Scientist: The target is a response regulatory domain-containing protein from Candidatus Roizmanbacteria: MSNHFALIIEPNDSLLVPYAHVHKNFITERQSSIQSALAILAQKHPDIVFISASYSISKIIDILDAVKNKSIETLIPVVFVVDLSHKISHIPGTSWGNKLAILSSISSISEYNSTLDRVFSAQ

The starting design is a 69-residue minibinder: SNIPYELRTPEQQREEDERIRMLLSAIARFLDAIEGIRQLKKAGKTGSEEYKSLLREKKGLKKEIVRLE

Where do they meet?

Colleague: The binder's first helix lies across a hydrophobic patch that includes target Ile57, Ile61, Leu64, Phe80, Ile91 and Ile102. Target Asp65, Lys68 and loop residues such as Leu84 and His86 border it. Every structure and binding outcome here comes from computation rather than experiment.

Scientist: Call the best design so far the reference. If it acquires S25A, which way would binding move?

Colleague: Probably nowhere, so the reference stays. In the first helix, Ser25 only grazes target Ile91, Pro92 and Thr94, and alanine still brushes Ile91 and Thr94. The hydroxyl seems to contribute little here.

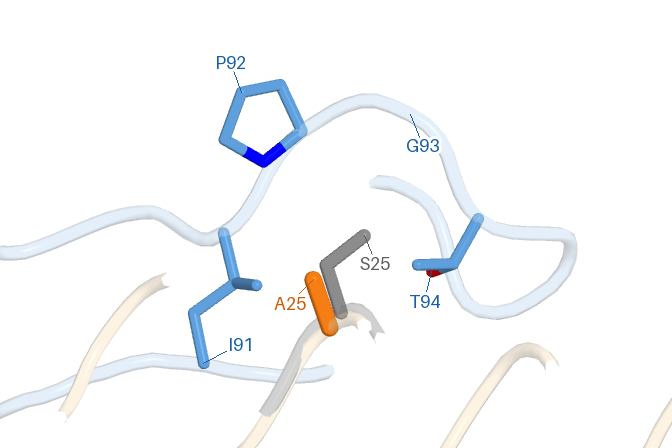
S25A beside target Ile91, Pro92 and Thr94, with the old side chain gray, the new one orange and target residues blue. Throughout, dashed lines are the polar contacts of just the one model drawn; a bond that most other predictions lack is treated as absent in the text.

Scientist: How does a candidate with D17E and Q39K compare?

Colleague: It probably outperforms the reference, and both first-helix mutations carry forward. Asp17 skims target Ser85 and His86, whereas glutamate, a methylene longer, rests against His86. Position 39 makes no lasting target contact either way. Extra reach at 17 is a plausible explanation, though the mutations are not separated.

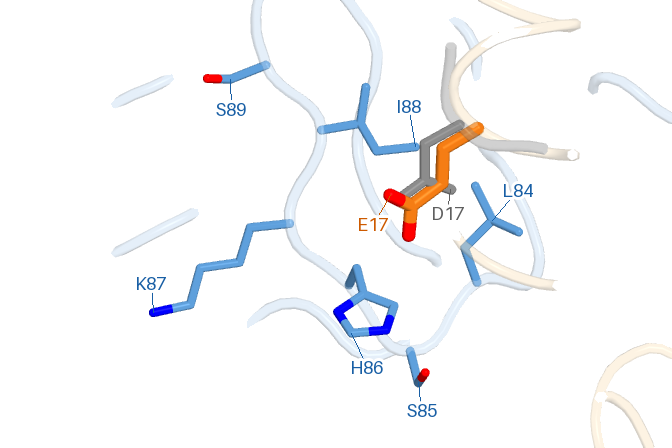
D17E beside the target stretch from Leu84 to Ser89.

Scientist: Will the target be bound less tightly after R29K?

Colleague: No, the prediction is equally tight binding, and Arg29 stays. This first-helix arginine brushes target Gly93, while lysine leans on Thr94. The positive charge is conserved, and the new contact brings no evident advantage.

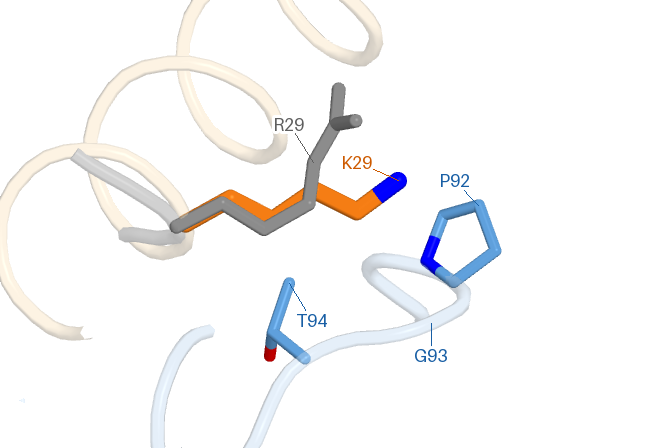
R29K near target Pro92, Gly93 and Thr94.

Scientist: Would E17D with S25L hurt how the binder sticks?

Colleague: Yes, it's predicted to hurt, so neither is kept. The shorter Asp17 only skims target Leu84 and His86. Leu25 meets target Ile91 but gives up the hydrogen bond that Ser25 makes to the target's Pro92 backbone in this reference. Binder Ala28 also leaves target Trp96, although binder Ile20 and Asp32 gain contacts. Either mutation could be responsible.

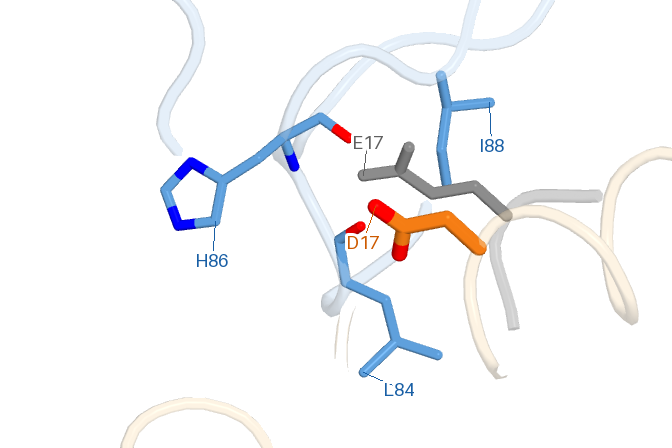
E17D near target Leu84, His86 and Ile88.

Scientist: Is binding preserved, improved or reduced following Y5F?

Colleague: Preserved, by prediction, and Tyr5 stays. In the binder's opening loop, tyrosine rests on target Leu84, while phenylalanine touches Asp83, Leu84 and Ser85. The ring appears sufficient without its hydroxyl.

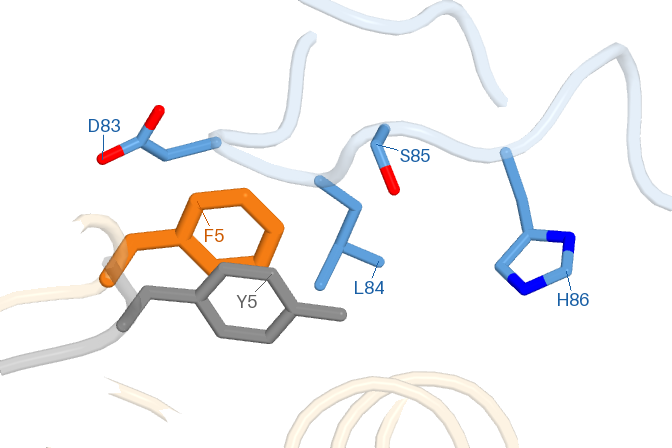
Y5F beside target Asp83, Leu84, Ser85 and His86.

Scientist: Is the E69M candidate expected to keep, gain or lose binding?

Colleague: It's likely to lose a great deal, and is dropped. Glu69, the binder's last residue, lies against target Ile57. Methionine might seem to suit that hydrophobic neighbor, yet the candidate has no reliable placement on the target. The contacts don't explain why.

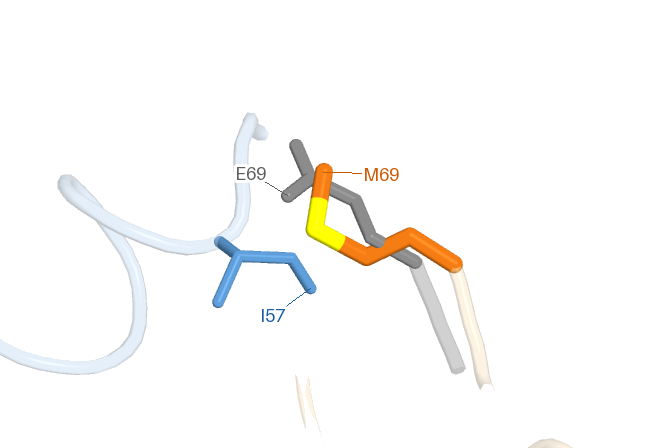
E69M near target Ile57.

Scientist: Suppose the reference acquires L31N and E69Y. Where would binding go?

Colleague: Sharply downward, most likely, so neither carries forward. First-helix Leu31 normally sits against target Leu64 and Asp65, and Glu69 against target Ile57, but this candidate's bound arrangement is uncertain. Polar asparagine may suit the hydrophobic patch poorly. However, replacing Glu69 alone can be very costly, so the blame is unresolved.

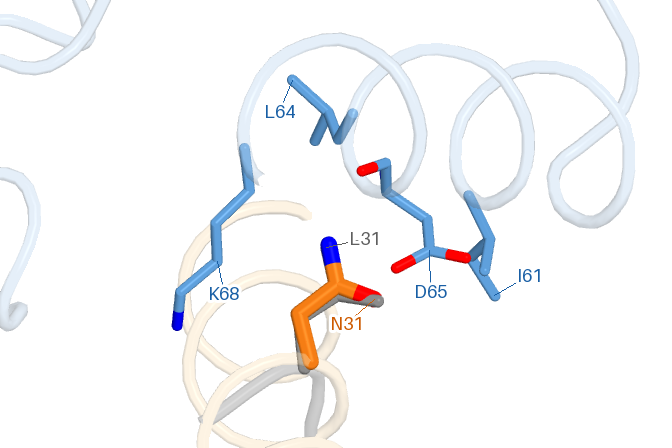
L31N overlaid on the reference pose, with target Ile61, Leu64, Asp65 and Lys68.

Scientist: How does E16Q measure up against the reference?

Colleague: It probably matches it, and Glu16 stays. This first-helix glutamate rests on target Leu84. Glutamine barely reaches that residue, while binder Gln13 picks up contact with it. The charge at 16 seems dispensable.

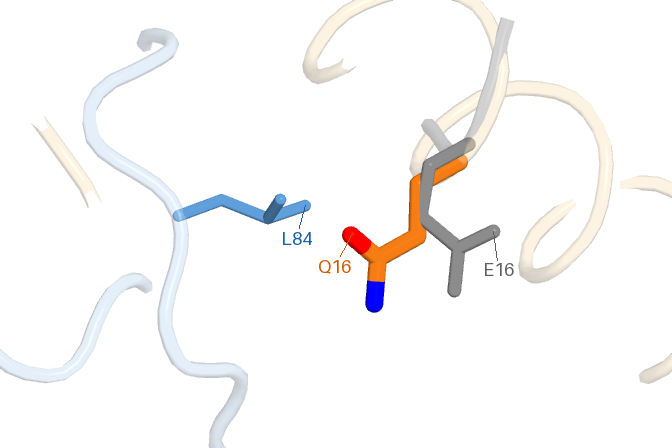
E16Q beside target Leu84.

Scientist: Will L23F with A28S loosen the hold on the target?

Colleague: Yes, binding is predicted to be far weaker, and both are dropped. In the reference's first helix, Leu23 meets target Ile57, and Ala28 meets target Thr94 and Trp96. The candidate settles into no convincing pose. Phenylalanine might crowd its site, or serine might bury an unpaired hydroxyl, but neither effect is isolated.

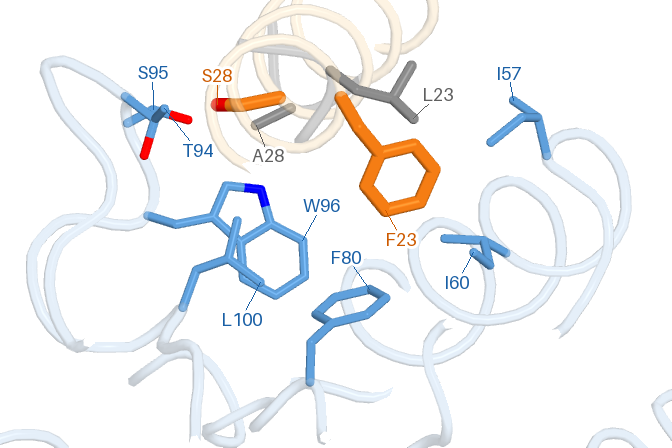
L23F and A28S overlaid on the reference pose, with target Ile57, Phe80, Thr94 and Trp96.

Scientist: Would A28I hurt binding?

Colleague: No, it likely has no real effect, so Ala28 stays. Isoleucine keeps the contacts with target Thr94 and Trp96 and reaches Leu100, but binder Ser25 loses its hydrogen bond to the target backbone. There seems to be room for a larger nonpolar group, with gain and loss perhaps cancelling.

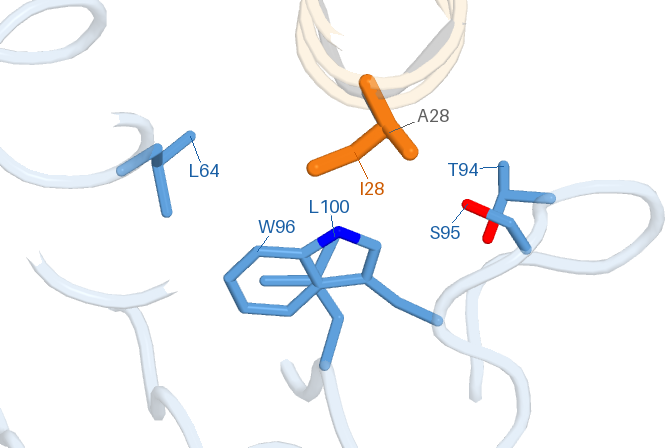
A28I among target Leu64, Thr94, Trp96 and Leu100.

Scientist: Does L31V preserve, improve or reduce binding?

Colleague: Predicted binding improves greatly, making this the new reference. Valine keeps leucine's contacts with target Leu64 and Asp65 and adds Ile61. Binder Ile20 now meets target Leu84, binder Ile27 meets target Ile57, and binder Asp32 hydrogen-bonds to target Trp96, although Ala28 loses touch with that tryptophan. A shorter side chain that remains hydrophobic may let the whole helix seat better.

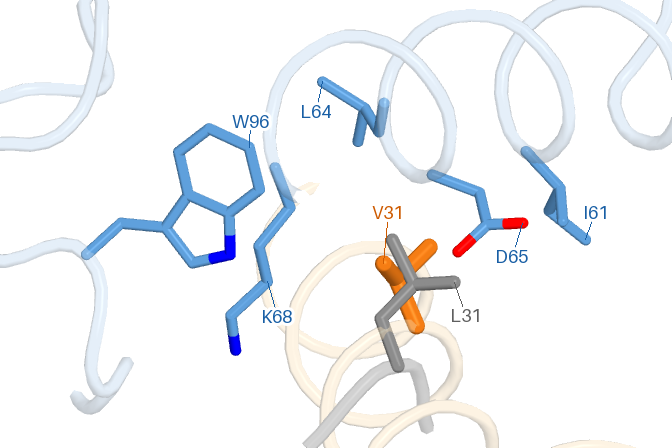
L31V among target Ile61, Leu64, Asp65, Lys68 and Trp96.

Scientist: If F30I is added, which direction would binding take?

Colleague: Downward, most likely, so Phe30 stays. Both side chains touch target Ile61 from the first helix, but with isoleucine the binder shifts. Its Ser25 and Asp32 lose their hydrogen bonds to target Pro92 and Trp96, respectively, and its Ile27 leaves Ile61. The aromatic ring may help set the helix's position.

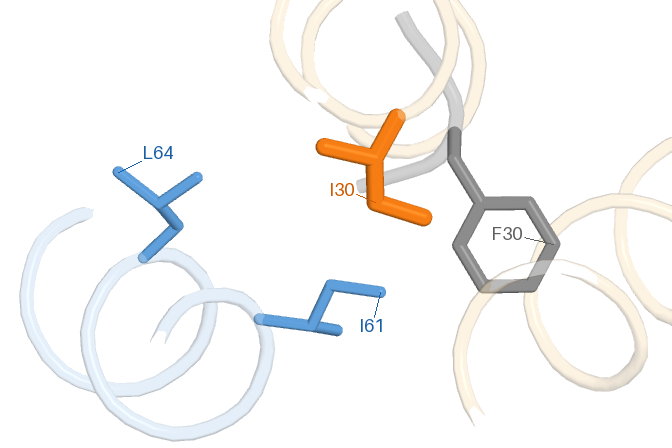
F30I beside target Ile61 and Leu64.

Scientist: How does Q13S compare with the reference?

Colleague: It probably comes out level and isn't adopted. Gln13, early in the first helix, lies against target His86. The shorter serine has no persistent contact, while binder Glu17 gains one with target Leu84, possibly compensating.

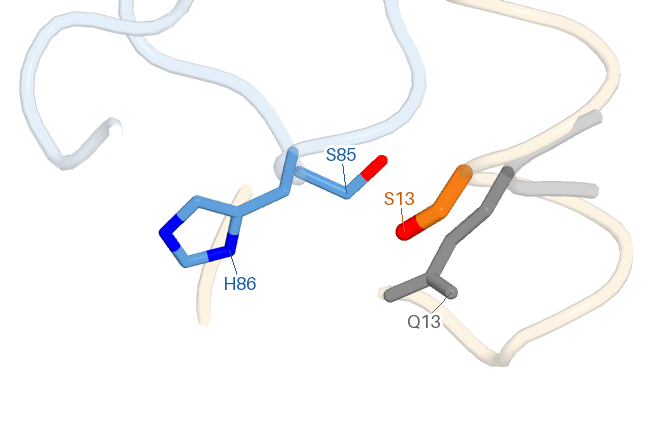
Q13S near target Ser85 and His86.

Scientist: Will the target be held less tightly after E35R?

Colleague: No, more tightly according to the prediction, and this becomes the reference. First-helix Glu35 lies against target Lys68 and forms a salt bridge with it. Arginine still touches Lys68, but forms a salt bridge with target Asp65 and hydrogen-bonds to the Asp65 backbone and target Asn69. Its reach and hydrogen-bond donors seem to suit this polar rim. Elsewhere, binder Arg21 gains target Ile102, while binder Ile27 and Asp32 lose their links to target Ile61 and Trp96.

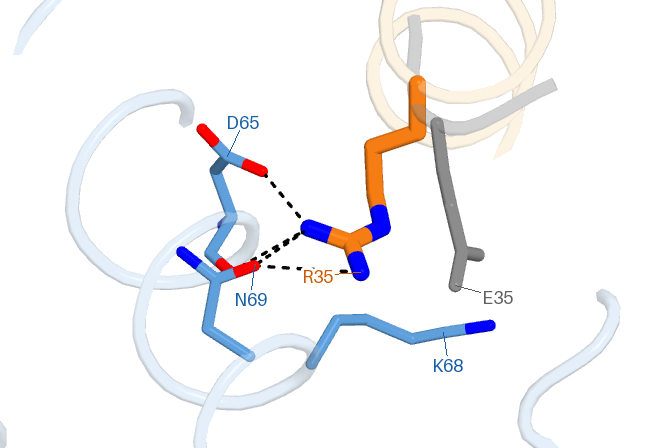
E35R beside target Asp65, Lys68 and Asn69.

Scientist: Would L24R together with V31L hurt binding?

Colleague: Yes, it's predicted to hurt badly, and neither is kept. First-helix Leu24 nestles among target Phe80, Ile91 and Ile102, while Val31 meets target Ile61, Leu64 and Asp65. The candidate cannot be placed with confidence. Burying a charge at 24 is a likely cause, but undoing the favorable valine may contribute too.

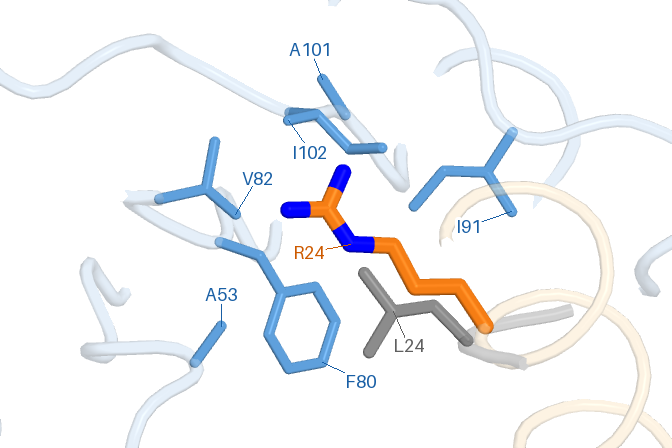
L24R overlaid on the reference pose, with target Phe80, Val82, Ile91 and Ile102.

Scientist: Following F30Y, is binding preserved, improved or reduced?

Colleague: It's expected to be preserved, and Phe30 stays. Tyrosine keeps the contact with target Ile61, though binder Arg21 loses its packing against target His90 and Ile102. Together with the isoleucine result, this suggests a preference for an aromatic ring at 30.

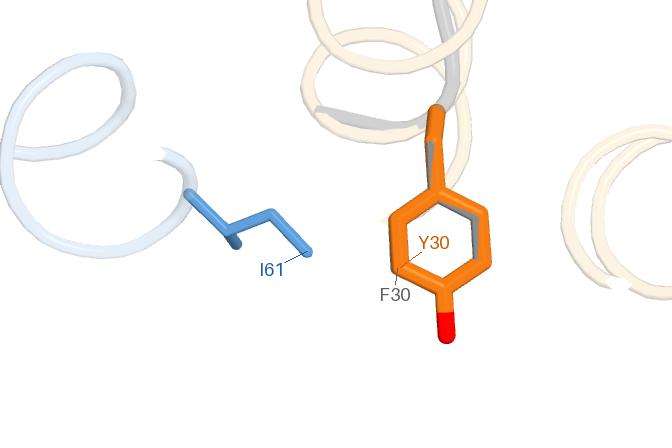
F30Y beside target Ile61.

Scientist: Should the E16D candidate keep, gain or lose binding?

Colleague: It's likely to keep it, leaving the reference unchanged. Glu16 by now only grazes target Leu84, and the shorter aspartate makes no lasting contact, so there is apparently little to lose.

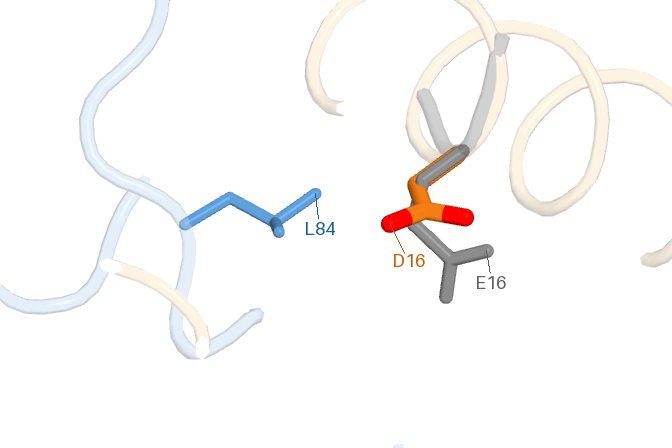
E16D near target Leu84.

Scientist: Which design is best overall?

Colleague: The one carrying D17E, L31V, E35R and Q39K. It is predicted to bind far better than the start, with a confidently modelled interface. Its sequence is: SNIPYELRTPEQQREEEERIRMLLSAIARFVDAIRGIRKLKKAGKTGSEEYKSLLREKKGLKKEIVRLE

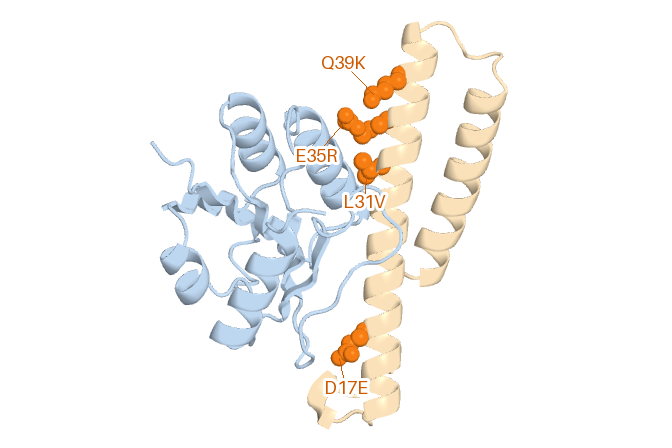
The final complex, with the target pale blue, the binder pale orange and side chains that differ from the start as orange spheres.

Scientist: What does this target want from a binder?

Colleague: The predictions favor a helix with a well-fitted hydrophobic face. Binder Leu24 sits among target Phe80, Ile91 and Ile102, and binder Ile20 and Ile27 cover target Leu84 and Ile57. An aromatic ring at 30 suits target Ile61, while alanine or isoleucine fits at 28. The largest predicted gain comes from compact valine at 31, against target Ile61 and Leu64.

Around that face, they favor polar side chains long enough to reach their partners: Arg35 for target Asp65 and Asn69, and probably Glu17 for target His86, though position 17 never changes alone. Binder Asp32 pairs with target Lys68, and binder Arg38 with target Asp65, but neither is tested by mutation. Binder positions 5, 13, 16 and 29 tolerate the substitutions tried.

They argue against isoleucine at 30 and methionine in place of binder Glu69. Less certainly, since the evidence comes from paired mutations, they discourage a charge at 24, a polar residue at 31, and Phe23 combined with Ser28.